Substitutions in a minibinder against a PadR transcription regulator domain

The target is the N-terminal domain-containing protein of a PadR-family transcription regulator from Bacillota.

Target sequence: MSRANSLQTEQLTDSAYYILLALIVPRHGYAIMKYIEELTDGEVKIGPATLYTLIKKMQKTGYILLNEDDDDRRKTYQLTAKGEWVITAEIERRLRMARHGNAALHQSKEEASHEKE

The site is mainly helical, with nonpolar and aromatic residues bordered by lysines and an arginine. The binder is a helical protein of 91 residues.

Starting binder: GVSRERLLELARFYYALIREEFERAYREELGEEEPEPGFEEEVLEFLVDLFADFAESEDASEREGRRAFFGALDNEEIKRRGGPEYRRVTA

Predicted starting complex, target first:
């Protein structure tokens, strides 16, 4: 992959997005699943199989790491600096998409108001 | 407390019920046709950690945790396959 491609913003699937969101604060795997379900009022649910494979993928790509300093039987995941950049960029991208949608809805309402004149 | 031997038994039980789902997720998310050597051992260790975290939850939300834990799978199928053992772990 060229060095120019390494500067591109990474797009995430929704599942990957929510997992990285959950890891803005270090969490163990069960807490990741619980956080996402609570955050989304059950609209997004990540199962063990999907969680395992996405965590493995994110470790391989350098987005997260496993912290094993806690001898209290818990393995905690956390973002790397690369992971922090990726999730921050993706949040901004999704905010831009939402602003585009709102602008389109505003234009539609404006046109409807003119028709009622 | 739940012992580690008990957690491993549950992890093996759970994995046996949903092995194909793990393998399919692996292919779809990692883009590989075959899991790496040691895939089953890695999955079992992952499941033990999940079950340990769930079992040590002091939270009134253990029921919600069970839903998140099994939510991507057919809960009715897992309950049917798992029988009393499933209910003991998730109670």
């Amino acid at each position: 992959m060229s060095r120019a491609n390494s500067l591109q913003t990474e797009q995430l699937t929704d599942s990957a997005y929510y997992i990285l969101l959950a890891l803005i604060v270090p969490r163990h795997g069960y807490a990741i699943m619980k956080y996402i379900e609570e955050l989304t009022d059950g609209e997004v649910k990540i199962g063990p199989a999907t969680l395992y494979t996405l965590i493995k993928k994110m470790q391989k790509t350098g987005y997260i790491l496993l912290n094993e300093d806690d001898d209290d039987r818990r393995k905690t995941y956390q973002l790397t600096a690369k992971g922090e950049w990726v999730i921050t960029a993706e949040i901004e991208r999704r905010l831009r998409m939402a602003r585009h949608g709102n602008a389109a809805l505003h234009q539609s309402k404006e046109e409807a108001s003119h028709e009622k004149e | 407390g739940v012992s580690r031997e008990r957690l491993l038994e549950l992890a093996r039980f759970y994995y046996a019920l949903i092995r194909e789902e793990f393998e399919r997720a692996y292919r779809e998310e990692l883009g590989e046709e075959e899991p790496e050597p040691g895939f089953e051992e890695e999955v079992l260790e992952f499941l033990v950690d999940l079950f340990a975290d769930f079992a040590e939850s002091e939270d009134a939300s253990e029921r919600e945790g069970r839903r998140a834990f099994f939510g991507a799978l057919d809960n009715e199928e897992i309950k049917r396959r798992g029988g009393p053992e499933y209910r003991r772990v998730t109670a």

All structures and outcomes here come from computer prediction, and none is measured. Each variant is compared with the parent sequence, meaning the best design up to that point.

1. With p.Tyr14Met, the binder is predicted to bind the target about as before. Tyrosine and methionine both rest against target Pro48 from the first helix, which suggests that this contact does not need an aromatic ring. The parent sequence keeps Tyr14.

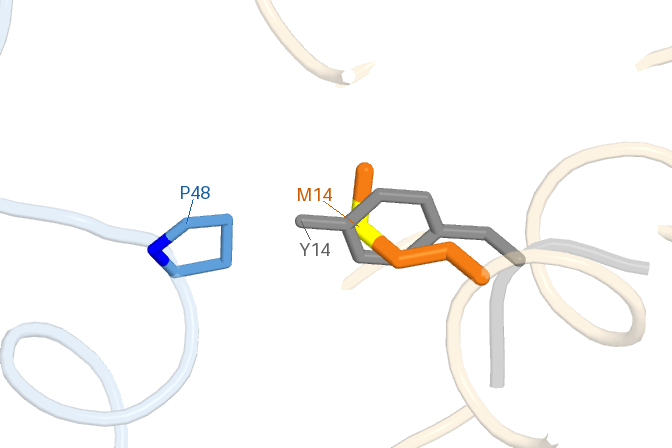
The p.Tyr14Met substitution beside target Pro48, with the old side chain gray, the new one orange and the target's residues blue. In every panel, a dashed line is a polar contact in that particular model; the text counts only contacts that most of the models share.

2. Against the target, p.Glu62Gln makes for an essentially unchanged binder in the model. Neither residue at this third-helix position touches the target consistently, so removing the charge costs no direct interaction. The substitution is not kept.

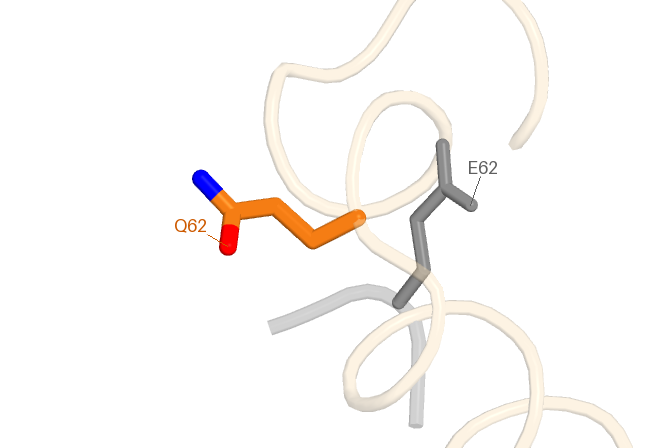
The p.Glu62Gln substitution, with the old binder laid onto the new pose and no target residue near enough to draw.

3. For the p.Ser61Asp variant, the computed strength of binding persists. This loop position has no lasting contact with the target as either serine or aspartate, so the added charge has no direct partner there. Ser61 stays.

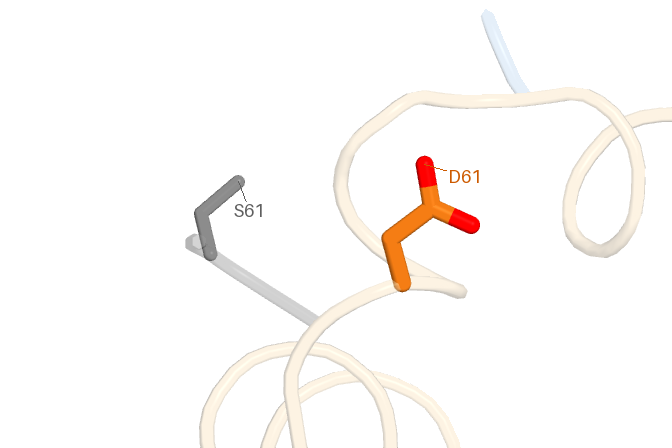
The p.Ser61Asp substitution, with the old binder overlaid on the new pose and no target residue in range.

4. The p.Ala68Ser variant's modelled grip is about as tight as before. Alanine in the third helix sits against target Glu37, whereas serine only grazes it. That small contact appears to matter little, and the parent sequence is unchanged.

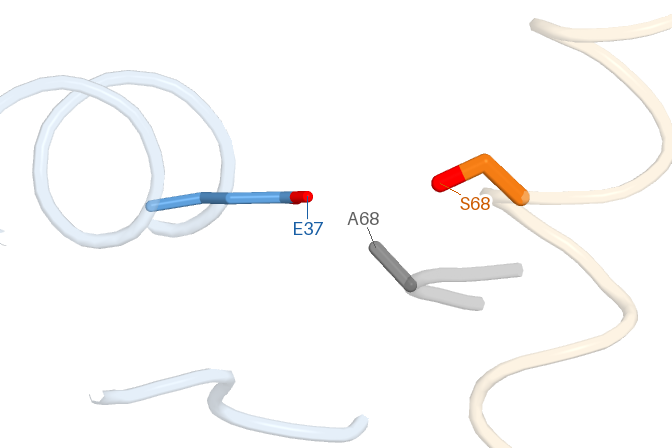
The p.Ala68Ser substitution near target Glu37, with the old binder laid onto the new pose.

5. With p.Asp53Tyr, predicted binding moves downward. Aspartate in the second helix forms a salt bridge with target Arg74 and a hydrogen bond with target His28. Tyrosine lies against both, and still meets target Tyr30, but makes neither bond. Its bulk probably cannot make up for the missing negative charge, and Asp53 is retained.

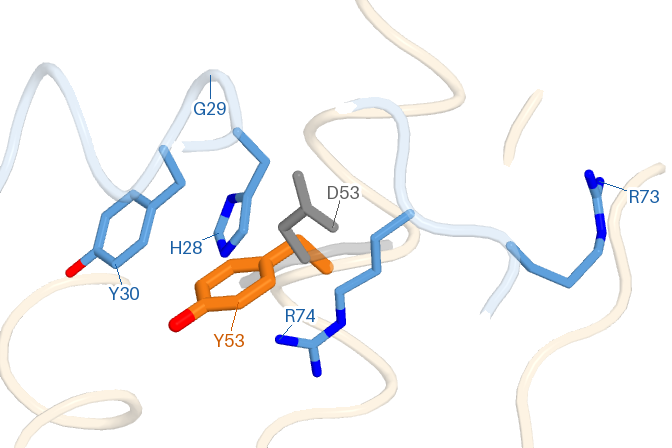
The p.Asp53Tyr substitution among target His28, Tyr30 and Arg74.

6. The p.Leu50Gln variant's predicted affinity decreases. Leucine in the second helix nestles against target Gly29, Tyr30 and Met33. Glutamine still touches the glycine and hydrogen-bonds to the backbone of the tyrosine, but loses the packing against the tyrosine and methionine. A polar amide seems a poor trade on this largely nonpolar patch, so Leu50 stays.

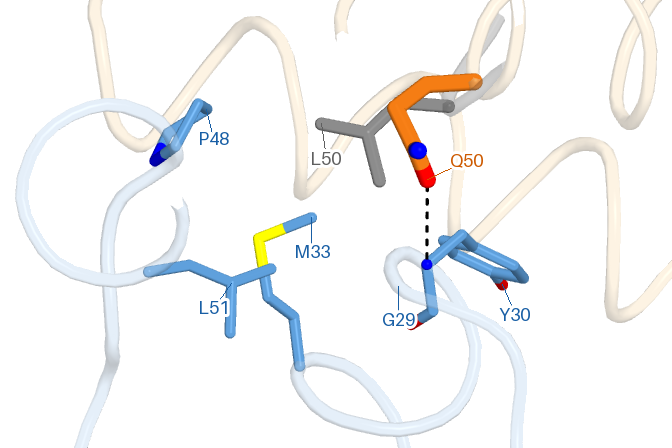
The p.Leu50Gln substitution facing target Gly29, Tyr30 and Met33.

7. Carrying p.Asn75Asp, the binder is expected to bind the target more readily. Neither side chain at this loop position makes a steady target contact, so the cause is unclear. Elsewhere, binder Glu29 gains a salt bridge with target Lys57, and binder Asp59 settles against target Tyr30 and Lys34. Extra negative charge might suit the basic site, although p.Ser61Asp brings no such benefit. This variant becomes the parent sequence.

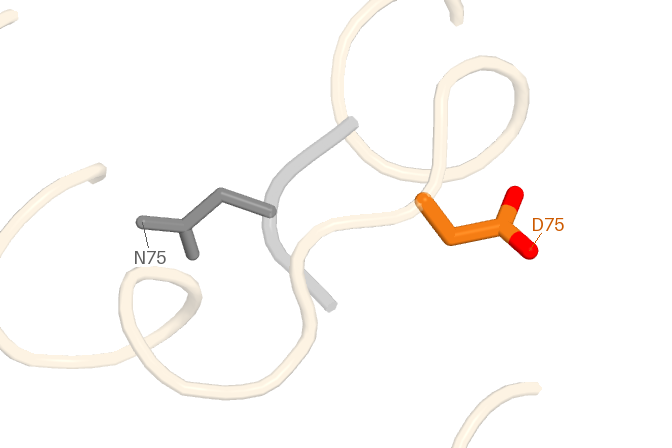
The p.Asn75Asp substitution, with the old binder overlaid on the new pose and no target residue close enough to show.

8. The substitution p.Val43Ile leaves the computed binding much the same. Both branched side chains press on target Tyr52 from the second helix. Binder Tyr26 and Phe39 each lose a contact, which may offset anything the extra carbon offers. The parent sequence keeps Val43.

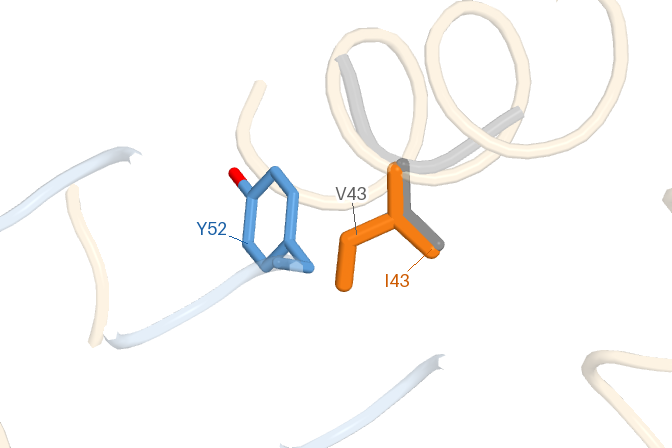
The p.Val43Ile substitution against target Tyr52.

9. For the variant combining p.Phe46Ile, p.Asp59Phe and p.Phe69Tyr, the predicted strength of binding shrinks sharply, and the binder shifts on the target. In the second helix, Ile46 keeps target Tyr52 but trades target Leu51 for Lys56. In the loop, Phe59 gives up aspartate's hydrogen bond to target Tyr30 and salt bridge to target Lys34. In the third helix, Tyr69 extends its contacts to target Pro48 and Tyr52, while binder Tyr14 and Phe22 come away from that proline. The loss cannot be assigned to one substitution, and all three are dropped.

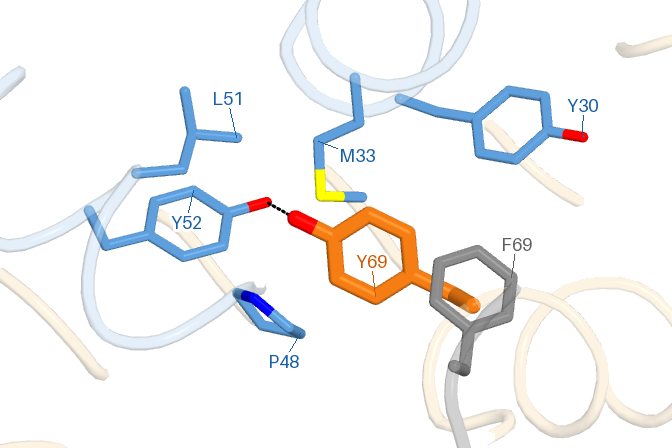
The p.Phe69Tyr substitution among target Tyr30, Met33, Pro48, Leu51 and Tyr52.

10. With p.Ala25Pro, p.Phe46Val and p.Glu64Lys together, the modelled grip is far looser, and no reliable bound arrangement emerges. In the parent sequence, Ala25 touches target Ala49 and Thr53, Phe46 covers target Leu51 and Tyr52, and Glu64 only brushes target Tyr30. Proline could distort the first helix, valine could leave a cavity, and lysine adds positive charge near a basic site. These explanations cannot be separated, and none of the substitutions is kept.

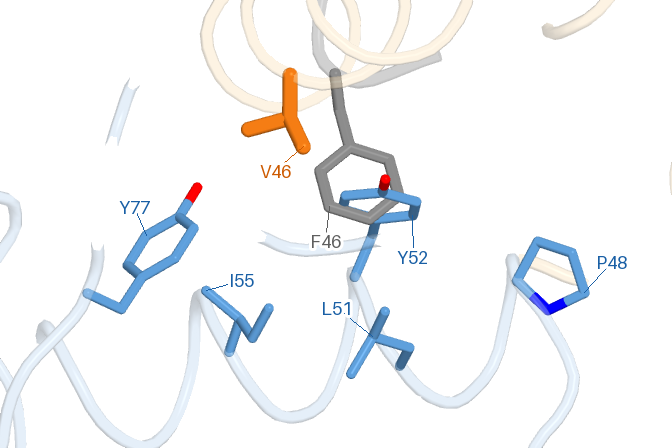
The p.Phe46Val substitution near target Pro48, Leu51 and Tyr52.

11. With p.Glu36Asp, p.Asp53Ala and p.Arg67Ala, the direction of predicted binding is downward. Binder position 36 loses only a marginal touch on target Lys56. Ala53 meets target Tyr30 but forfeits the bonds to target His28 and Arg74. Ala67 loses arginine's salt bridge to target Glu37, along with its backbone hydrogen bond to the like-charged target Lys45. The result agrees with a need for Asp53, though the other substitutions may contribute. The parent sequence stands.

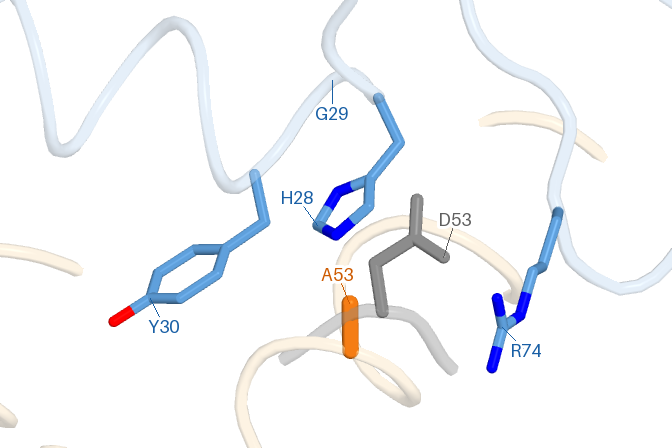
The p.Asp53Ala substitution beside target His28, Tyr30 and Arg74.

12. For p.Leu30Phe, p.Glu42Asp and p.Ala68Phe combined, the computed affinity increases. Loop residue Leu30 touches target Lys56 and Lys57, and phenylalanine also reaches target Thr53 and Lys60. Asp42 preserves glutamate's hydrogen bond to target Tyr52 and salt bridge to target Lys56. Phe68 lies across target Tyr30, Met33 and Lys34, where alanine made only glancing contact with the target. The rings plausibly bury more nonpolar surface, including the lysines' hydrocarbon stems, but no substitution is tested alone. All three enter the parent sequence.

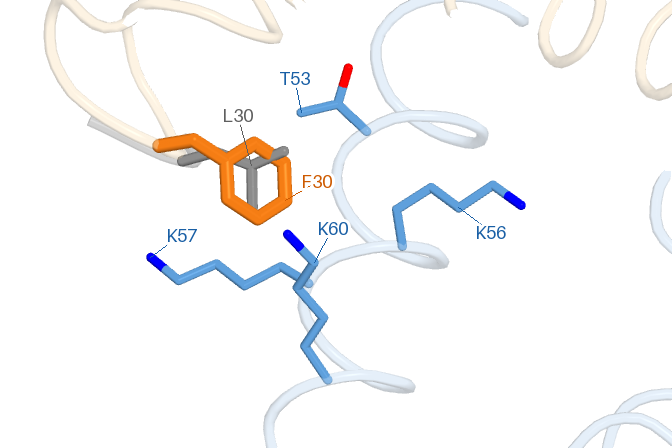
The p.Leu30Phe substitution alongside target Thr53, Lys56, Lys57 and Lys60.

13. With p.Ala25Leu, the binder is expected to bind about as readily as before. Alanine in the first helix touches target Thr53, and leucine adds target Ala49 and Thr50. There appears to be room here, but filling it brings no clear reward. Ala25 remains.

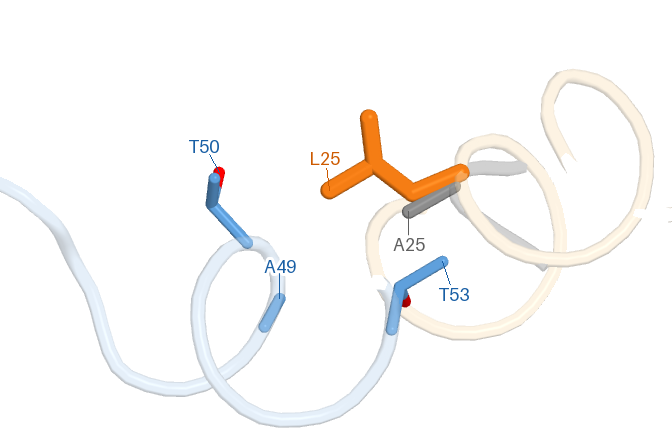
The p.Ala25Leu substitution near target Ala49, Thr50 and Thr53.

14. Against the target, p.Gly65Leu makes for a better predicted binder. Neither residue contacts the target steadily. Leucine favors helices more than glycine does, so it may firm up the third helix and reposition the stretch before it. Consistent with this, binder Ser57 gains a hydrogen bond to target Arg74, and binder Glu58 replaces Asp59 in bonding to target Tyr30. Although binder Glu29 loses its salt bridge to target Lys57, this variant becomes the parent sequence.

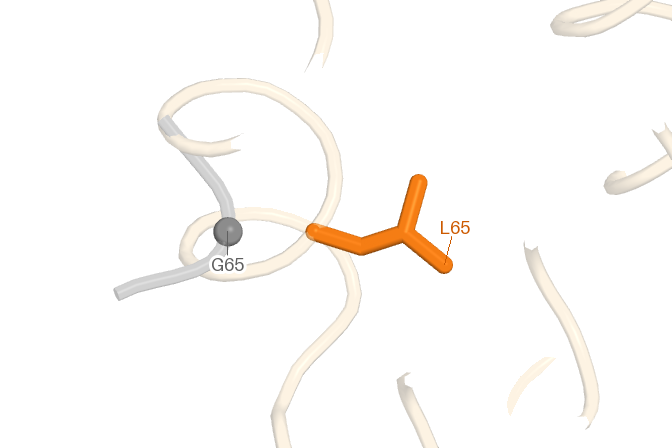
The p.Gly65Leu substitution, with no target residue near enough to draw.

15. For the p.Phe54Tyr variant, the modelled strength of binding holds about level. Either ring rests on target Tyr30 from the second helix, and the added hydroxyl finds no bonding partner on the target. Phe54 is kept.

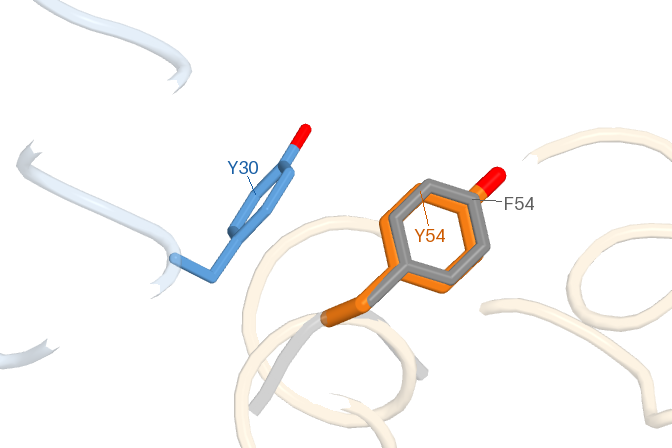
The p.Phe54Tyr substitution against target Tyr30.

16. The p.Glu29Asn variant's predicted grip is scarcely tighter or looser than before. Glutamate in the first helix touches target Thr53 and Leu54 and has a backbone hydrogen bond with target Lys57. Asparagine loses that bond and the leucine contact but lies against the threonine and lysine. The charge seems dispensable here, and the parent sequence keeps Glu29.

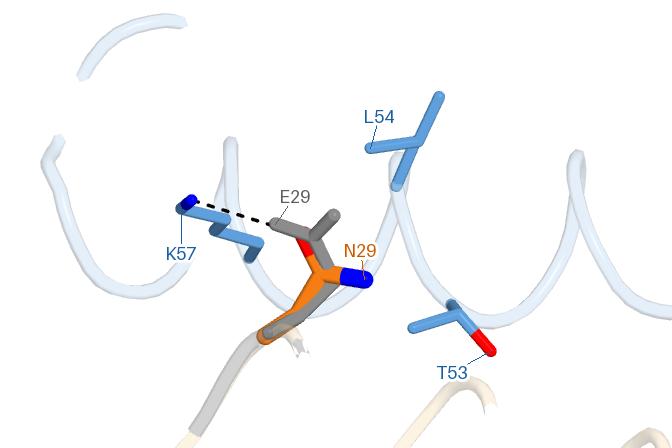
The p.Glu29Asn substitution beside target Thr53, Leu54 and Lys57.

The best design is variant 14, which carries p.Leu30Phe, p.Glu42Asp, p.Gly65Leu, p.Ala68Phe and p.Asn75Asp. It is predicted to bind far better than the starting binder, and its interface is modelled with confidence.

Final binder: GVSRERLLELARFYYALIREEFERAYREEFGEEEPEPGFEEDVLEFLVDLFADFAESEDASERELRRFFFGALDDEEIKRRGGPEYRRVTA

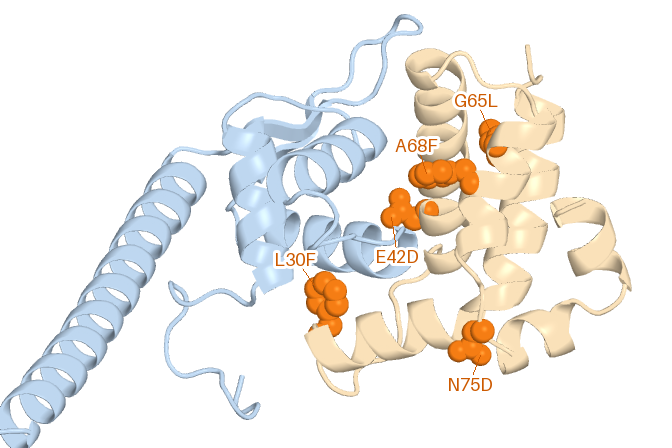
The final complex, with the target pale blue, the binder pale orange and the side chains that differ from the start as orange spheres.

The predictions favor a nonpolar center. Binder Phe22, Phe39, Val43 and Phe46 surround target Tyr52, while binder Leu50, Phe54 and Phe68 cover target Tyr30. Leucine suits position 50 better than glutamine. Both variants that shrink Phe46 fare much worse, although each carries other substitutions.

Around this center, the predictions favor acids facing the target's basic residues. Binder Asp53 and Glu56 pair with target Arg74, binder Asp42 with target Lys56, binder Glu45 and Asp49 with target Lys75, and binder Glu58 with target Lys34. Of these, Asp53 has the most direct support. Phe30 and Phe68 are favored as a set with Asp42, and Leu65 and Asp75 each help without steady target contact. Binder positions 14, 25, 29, 43, 54, 61 and 62 tolerate the replacements tried. The changes to avoid are removing the acid at position 53, making position 50 polar and, less certainly, shrinking Phe46 or placing proline in the first helix.